Engineer: The target is a molluscan L-dopachrome isomerase: MTLTSVSAVVKTNVPRQSIKKDFLSKFTEYLCETYNTESKRVIVEIHPDTHMMRGGLSAPMMNIEFYHNTDVISQTTKQKHATGMAKFMAEELRIPVDRVLVLFFDTRKCT

The starting antibody Fv is: VH: QVQLVQSGAEVKKPGSSVKVSCKASGYSFYIRSISWVRQAPGQGLEYLGYIKVILDETNYNEKFKGRVTITADKSTSTAYMELSSLRSEDTAVYYCARPVFDQKKRRHYFVWGQGTMVTVSS VL: DVVMTQSPLSLPVTLGQPASISCRSSQSLLADDGDSYLNWFQQRPGQSPRRLIYKASNRDSGVPDRFSGSGSGTDFTLKISRVEAEDVGVYYCMQDLQRAWTFGQGTKLEIK

The two are predicted to dock like this:
Amino acid sequence: MTLTSVSAVVKTNVPRQSIKKDFLSKFTEYLCETYNTESKRVIVEIHPDTHMMRGGLSAPMMNIEFYHNTDVISQTTKQKHATGMAKFMAEELRIPVDRVLVLFFDTRKCT
Amino acid sequence: QVQLVQSGAEVKKPGSSVKVSCKASGYSFYIRSISWVRQAPGQGLEYLGYIKVILDETNYNEKFKGRVTITADKSTSTAYMELSSLRSEDTAVYYCARPVFDQKKRRHYFVWGQGTMVTVSS
Amino acid sequence: DVVMTQSPLSLPVTLGQPASISCRSSQSLLADDGDSYLNWFQQRPGQSPRRLIYKASNRDSGVPDRFSGSGSGTDFTLKISRVEAEDVGVYYCMQDLQRAWTFGQGTKLEIK
């Protein structure tokens, strides 16, 4: 049985000093729980202080590139999973849910 | 420390419903999932289902699908399990439970609530 | 559904002697990371269950080293090297490879 592996690349205009020391570990925790996996199969990285604009506004925002190998993420479930990550970011970084965008990549289709 | 504290014992009549609460502390409730398990007197452990709180995503044991509903309230850090159309064979202790990995101490443990006795009798 | 089958269901043991409990799954619990997703729980009379072993052979925090787990794939064993009075209770195996946990029937350990 193939275990779930996920990798998230987070780009945001949120300042580095606004990111708590435990952010990466909490995000890892969220991904492990959501996708029934363990930290050794989760890669997270965050790029703060990124020059970004959406809709002509430089208000807090975030783009997430999410790489995965799970059927739990599908065309019919993508919005739910994107909303889950957006809720996490709203809670942890105070970014409005509607300004967090998630792009999903199935790594089984990228080789 | 992760703790799960459940609501008190209940006595119910057949055909009614019961809603057991499980208040969580010691972790970020909204991030985690929580599972429900029951145990009839003198019997083994039986999985009921889980909820992934942030996704509001549930999974139920097929045996109980249609009778069990699991919900969560983030504002009170409380999960709920409701069982409807109660029968005498639903008499059991109901538990909430979850595994824990404490990253700082690199320790694995498993947390159970104290259990809630539900007695179904006429 | 993954069916978990324990044997024996009743295990009388003399204090200080070893005990061995078997668990068989209807499907392999071996994942591609090389781990088997099998847990062992102890339930003392009147208490909530307590996990002893995760991933077939790893002891949970605070579990005495007289408890050991072994096995891979479909066949698993819990061993107690020397049974103590506090070991009385019911032991359950449980698979967590799949989202819906399934438990064995339980093995009641008693002192002769």

How does it sit?

Analyst: All structures and binding effects here are computed, not measured. Numbering is sequential along each chain. Heavy-chain Y30, I31 and I54 gather around target F88 on a helical surface, while heavy-chain R32, S33 and R98 engage target E33. The first light-chain loop lies along target M1 to L3, with aspartates pairing with target K40 and R41.

Engineer: Taking that as the baseline, is heavy-chain Y30K + light-chain D33G beneficial, detrimental or neutral?

Analyst: Detrimental, by prediction. The tyrosine rests against target F88 and E91 and hydrogen-bonds to E92; the aspartate forms salt bridges with target K40 and R41. The variant cannot be placed reliably, and losing either the ring or the charge could be responsible.

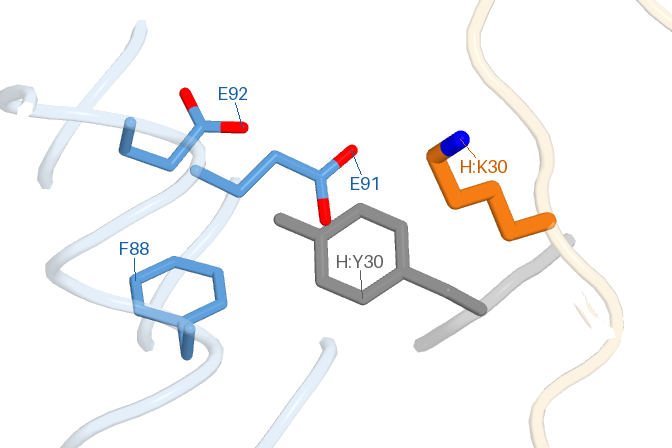
Heavy-chain Y30K, old side chain gray and new orange, with target F88, E91 and E92 in blue. Dashes in these pictures mark polar contacts in a single prediction; a bond that most other predictions lack is treated as absent in the text.

Engineer: Does heavy-chain K52I + Q103V reduce affinity?

Analyst: No, predicted affinity increases, and this becomes the baseline. Isoleucine gives up lysine's hydrogen bond to the target T34 backbone, and valine grazes target E29 where glutamine brushed S39. Light-chain R99 gains a hydrogen bond to the target E33 backbone. The benefit may be indirect, and neither mutation can be credited alone.

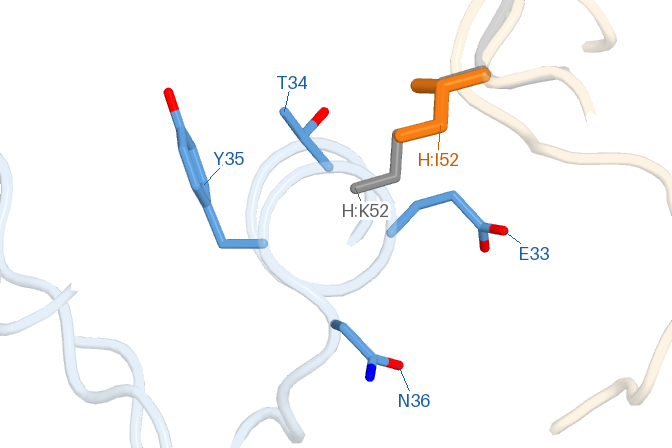
Heavy-chain K52I with target E33 to N36.

Engineer: What affinity change is expected for light-chain A31W?

Analyst: A large predicted decrease. Alanine sits against target L3, whereas the tryptophan variant has no dependable placement. The bulky ring probably cannot fit where a methyl group does.

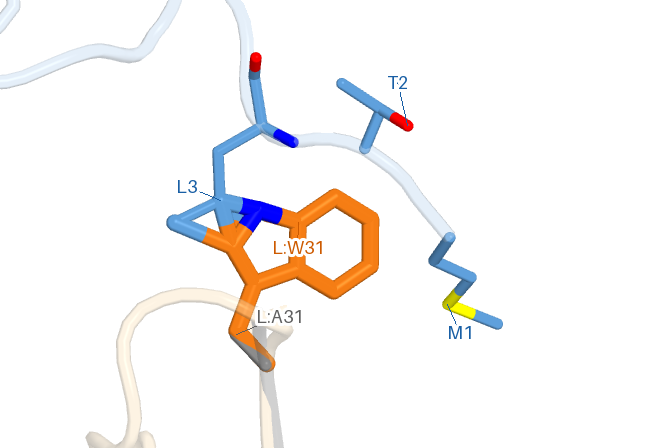
Light-chain A31W with target M1, T2 and L3.

Engineer: How would you label heavy-chain I31S + light-chain A31D?

Analyst: Detrimental, as modelled. Isoleucine packs against target K26, Y30 and F88; serine only skims that patch, and heavy-chain Y30 loses target F88 and E92. Aspartate still meets target L3, but puts charge against a hydrocarbon. Either mutation could cost affinity.

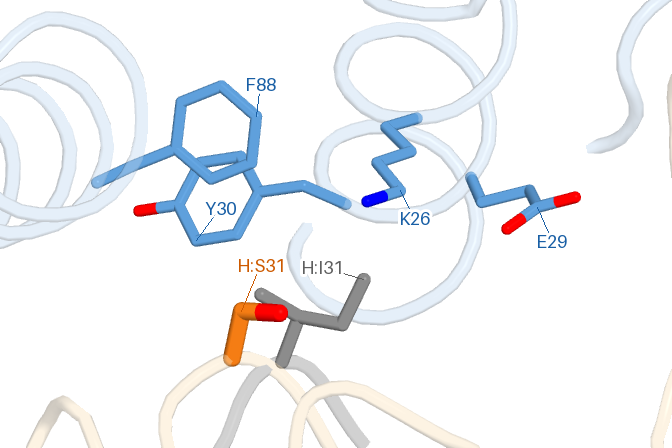
Heavy-chain I31S with target K26, E29, Y30 and F88.

Engineer: Does heavy-chain S28E + light-chain A31Y weaken binding?

Analyst: Yes, predicted affinity falls sharply. Serine's hydrogen bond to target K26 and alanine's contact with target L3 give way to an uncertain arrangement. Crowding by tyrosine would echo the tryptophan result, though glutamate may contribute.

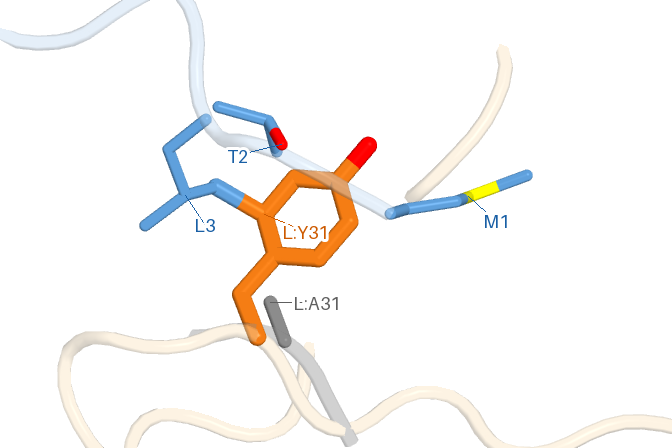
Light-chain A31Y with target M1, T2 and L3.

Engineer: What is expected from light-chain A31Y + R99S?

Analyst: A large drop in computed affinity. Besides putting a ring beside target L3, this step removes the arginine that bonds to the target E33 backbone and lies against N36. No trustworthy complex emerges, and the two effects cannot be separated.

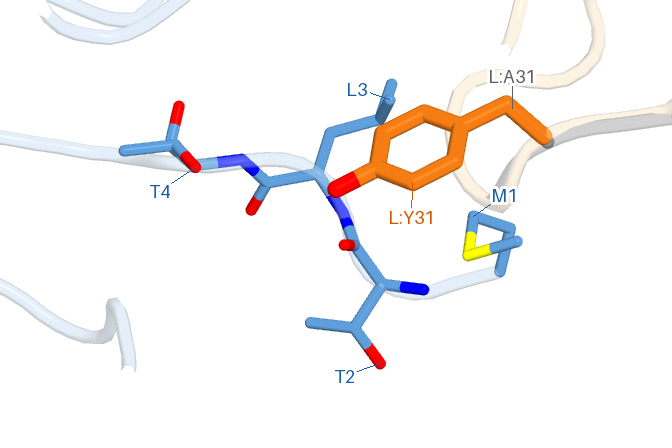
Light-chain A31Y, laid onto the earlier design's pose, with target M1 to T4.

Engineer: Is heavy-chain I54R beneficial, detrimental or neutral?

Analyst: Strongly detrimental, by prediction. Isoleucine nestles among target Y30, G84, K87 and F88. Arginine keeps the aromatic contacts and pairs with target E91, but loses G84 and K87, while heavy-chain S28 and Y30 lose hydrogen bonds. A salt bridge apparently cannot replace that compact hydrophobic fit.

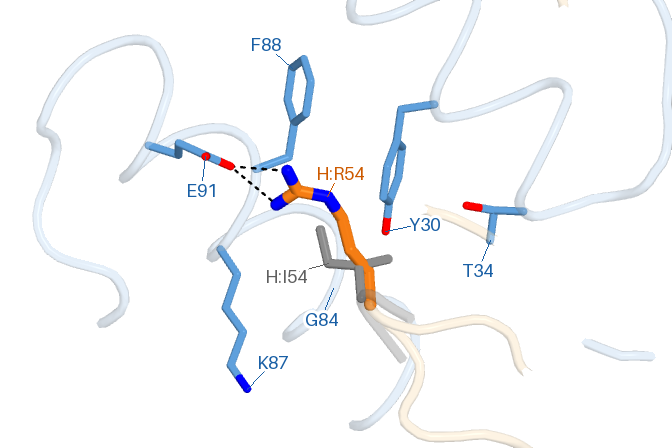
Heavy-chain I54R with target Y30, G84, K87, F88 and E91.

Engineer: Does heavy-chain S28E + S33R reduce affinity?

Analyst: Yes, modelled affinity drops steeply. Heavy-chain S28 hydrogen-bonds to target K26, and heavy-chain S33 holds target E33 through both backbone and side chain. Arginine may be too long for that close approach, but the variant's placement is unresolved and neither mutation is isolated.

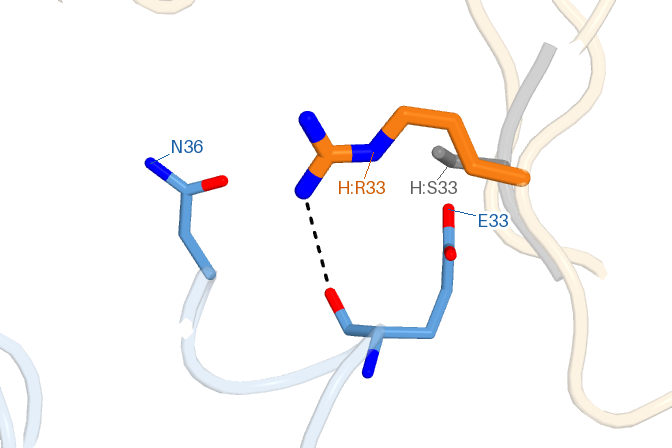
Heavy-chain S33R with target E33 and N36.

Engineer: What change is expected for light-chain D32N?

Analyst: A decrease in predicted affinity. Asparagine preserves aspartate's hydrogen bonds to the backbone of target M1 and L3, and adds packing against M1. Far away, heavy-chain S28 loses target K26. The local contacts don't explain the decline; perhaps negative charge suits the target's amino terminus.

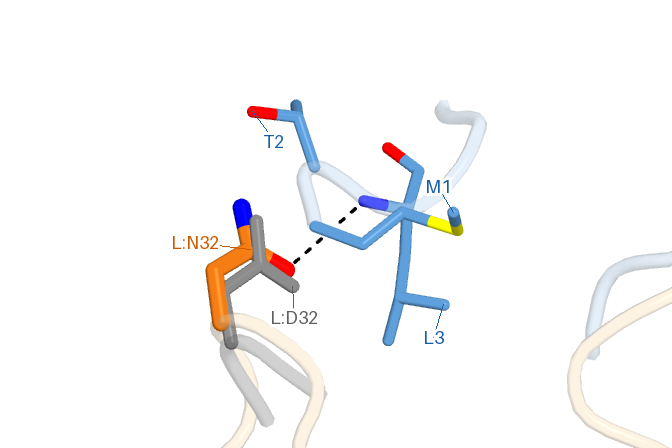
Light-chain D32N with target M1, T2 and L3.

Engineer: Which label fits heavy-chain R32S + light-chain D32Y?

Analyst: Severely detrimental, as computed. The step removes arginine's salt bridges to target E29 and E33, and replaces the aspartate fitted against target M1 to L3 with a large ring. The new geometry is uncertain, so this pair alone cannot assign blame.

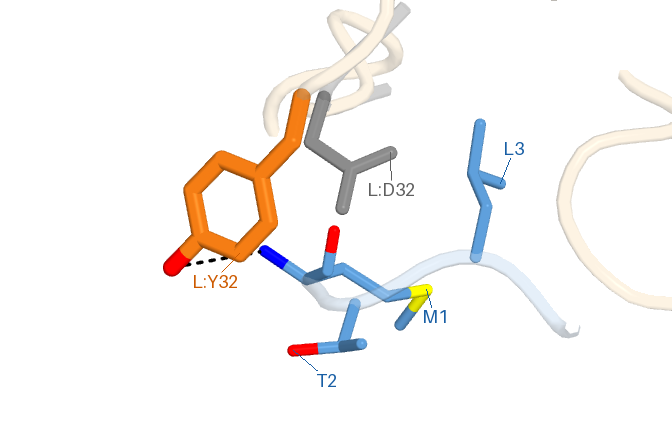
Light-chain D32Y with target M1, T2 and L3.

Engineer: Does heavy-chain R32H + light-chain R99H lower affinity?

Analyst: Yes, predicted affinity decreases. The heavy-chain histidine still touches target E29 and E33, with a hydrogen bond to E29 replacing the salt bridges. The light-chain histidine makes no lasting contact, giving up target E33 and N36. Either change might account for it.

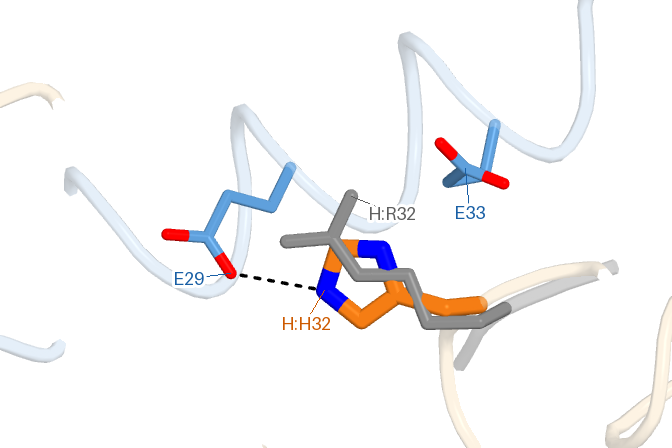
Heavy-chain R32H with target E29 and E33.

Engineer: What should light-chain R99Y do to affinity?

Analyst: A large decrease is predicted. Tyrosine still lies against target N36 but lacks arginine's bond to the E33 backbone. Heavy-chain S28 and Y30 also lose hydrogen bonds, and heavy-chain D102 approaches the like-charged target E29. Arginine's long, flexible hydrogen-bond donor may help seat the whole antibody.

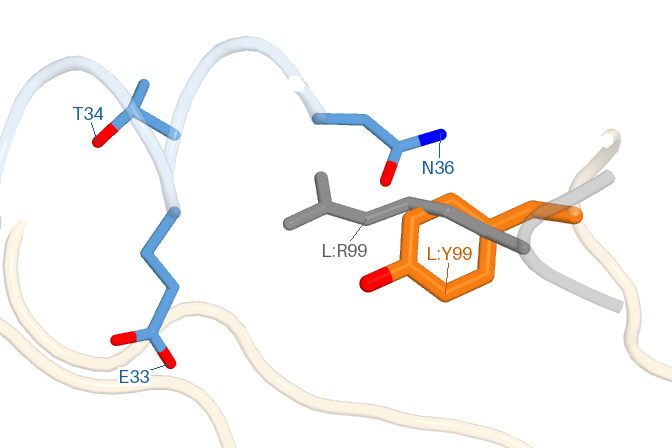
Light-chain R99Y with target E33, T34 and N36.

Engineer: Is heavy-chain E57Q beneficial, detrimental or neutral?

Analyst: Detrimental, in the prediction. Glutamate only brushes target K80, while glutamine packs against it. Closer contact presumably fails to make up for the lost attraction between opposite charges.

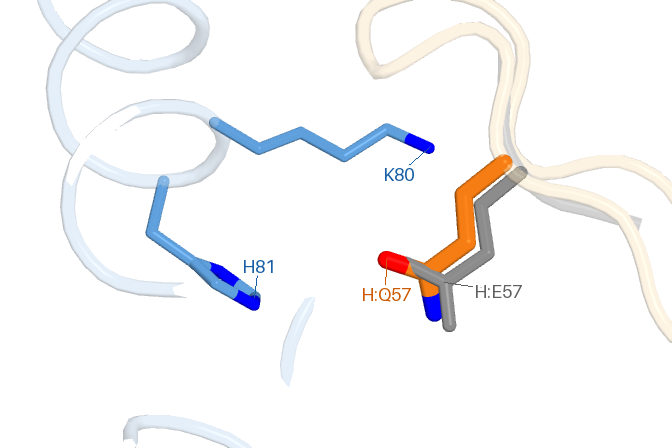
Heavy-chain E57Q with target K80 and H81.

Engineer: Does light-chain R99L weaken binding?

Analyst: Yes, computed affinity falls greatly. The variant has no reliable bound arrangement, and leucine's side chain cannot donate arginine's hydrogen bond to the target E33 backbone. Like the serine, histidine and tyrosine variants, it suggests this site favors arginine.

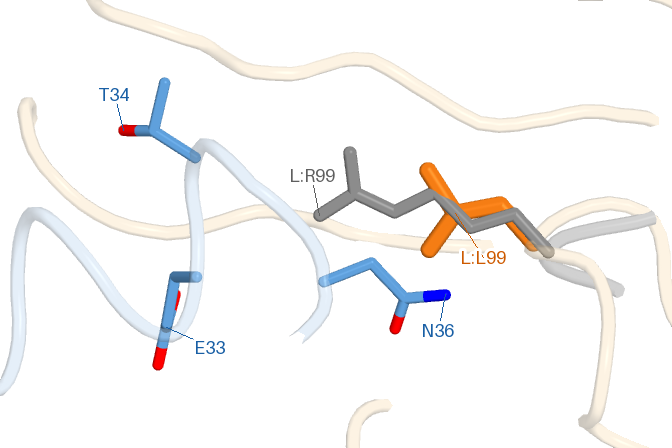
Light-chain R99L with target E33, T34 and N36.

Engineer: What change is expected for heavy-chain R32S alone?

Analyst: A large predicted increase, making this the baseline. Serine gives up the salt bridges to target E29 and E33 and merely grazes E33, while heavy-chain I31 regains packing against target E29. Arginine's bulk or burial may cost more than its bridges return. This also points to light-chain D32Y as the liability in the earlier pair.

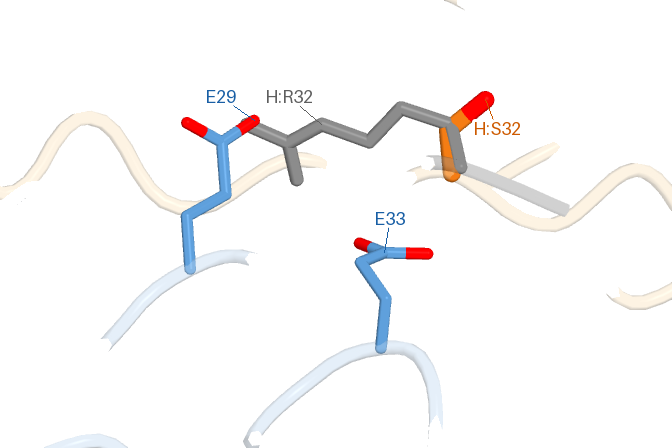
Heavy-chain R32S with target E29 and E33.

Engineer: How would you label heavy-chain I31Y + P99K?

Analyst: Beneficial, as modelled, and both join the baseline. Tyrosine keeps isoleucine's contacts with target Y30 and F88, trading K26 and E29 for a hydrogen bond to E92. Heavy-chain Y30 shifts from target F88 and E92 to K87, and heavy-chain S28 releases target K26. Lysine hydrogen-bonds to target N36, where proline only skimmed E33. Either new bond could contribute.

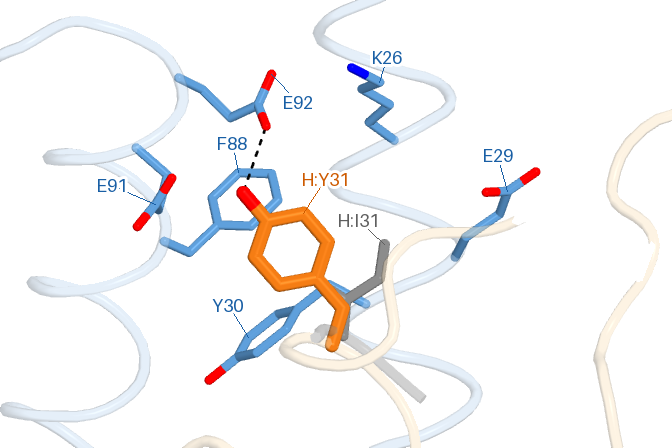
Heavy-chain I31Y with target K26, E29, Y30, F88 and E92.

Engineer: Does light-chain A31V reduce affinity?

Analyst: No, predicted affinity is about level, so the baseline keeps alanine. Valine likewise meets target L3. Light-chain D32 and D33 lose their contacts with that leucine, while light-chain Y37 gains a hydrogen bond to target E38. Modest extra bulk seems tolerable here.

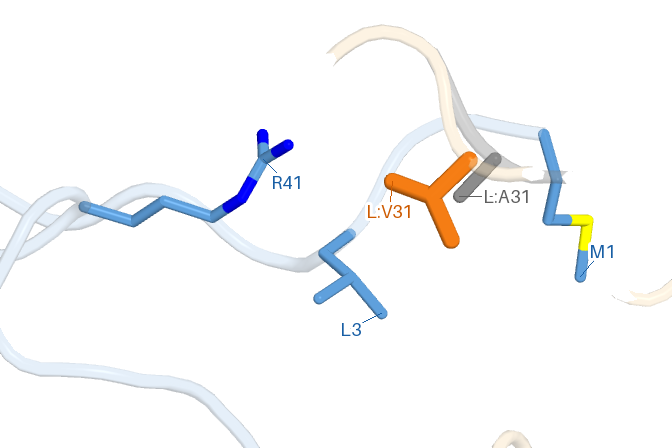
Light-chain A31V with target M1, L3 and R41.

Engineer: Which design comes out best?

Analyst: The one carrying heavy-chain I31Y + R32S + K52I + P99K + Q103V, predicted to bind far better than the start, with a confidently modelled interface: VH: QVQLVQSGAEVKKPGSSVKVSCKASGYSFYYSSISWVRQAPGQGLEYLGYIIVILDETNYNEKFKGRVTITADKSTSTAYMELSSLRSEDTAVYYCARKVFDVKKRRHYFVWGQGTMVTVSS VL: DVVMTQSPLSLPVTLGQPASISCRSSQSLLADDGDSYLNWFQQRPGQSPRRLIYKASNRDSGVPDRFSGSGSGTDFTLKISRVEAEDVGVYYCMQDLQRAWTFGQGTKLEIK

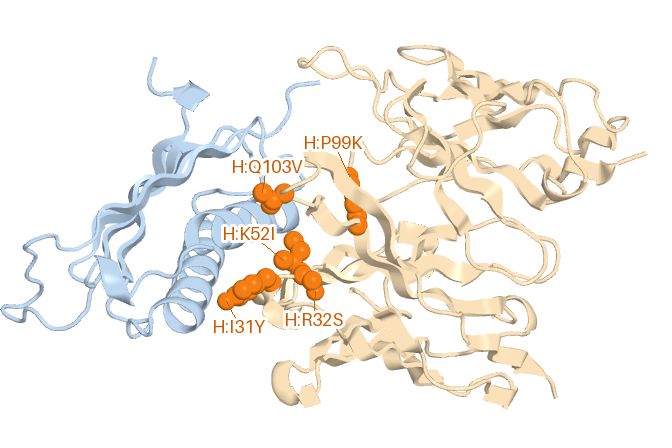
The whole final complex, target pale blue and binder pale orange, with side chains that differ from the start as orange spheres.

Engineer: What does this target want from a binder?

Analyst: The predictions favor aromatic and branched hydrophobic side chains on its helices: heavy-chain Y31 and I54 against target Y30 and F88, flanked by heavy-chain Y30 and L55. They favor long hydrogen-bond donors around target E33 to N36, especially light-chain R99, alongside heavy-chain R98 and K99. Acidic residues suit the basic patches and the chain's start: heavy-chain E57 at target K80, light-chain D33 and D35 at target K40, and light-chain D32 along target M1 to L3.

They also favor small residues at heavy-chain 32 and light-chain 31. They disfavor large rings at light-chain 31 and 32, arginine at heavy-chain 54, and neutralizing heavy-chain E57 or light-chain D32. A salt bridge seems worthwhile only where the side chain making it also fits.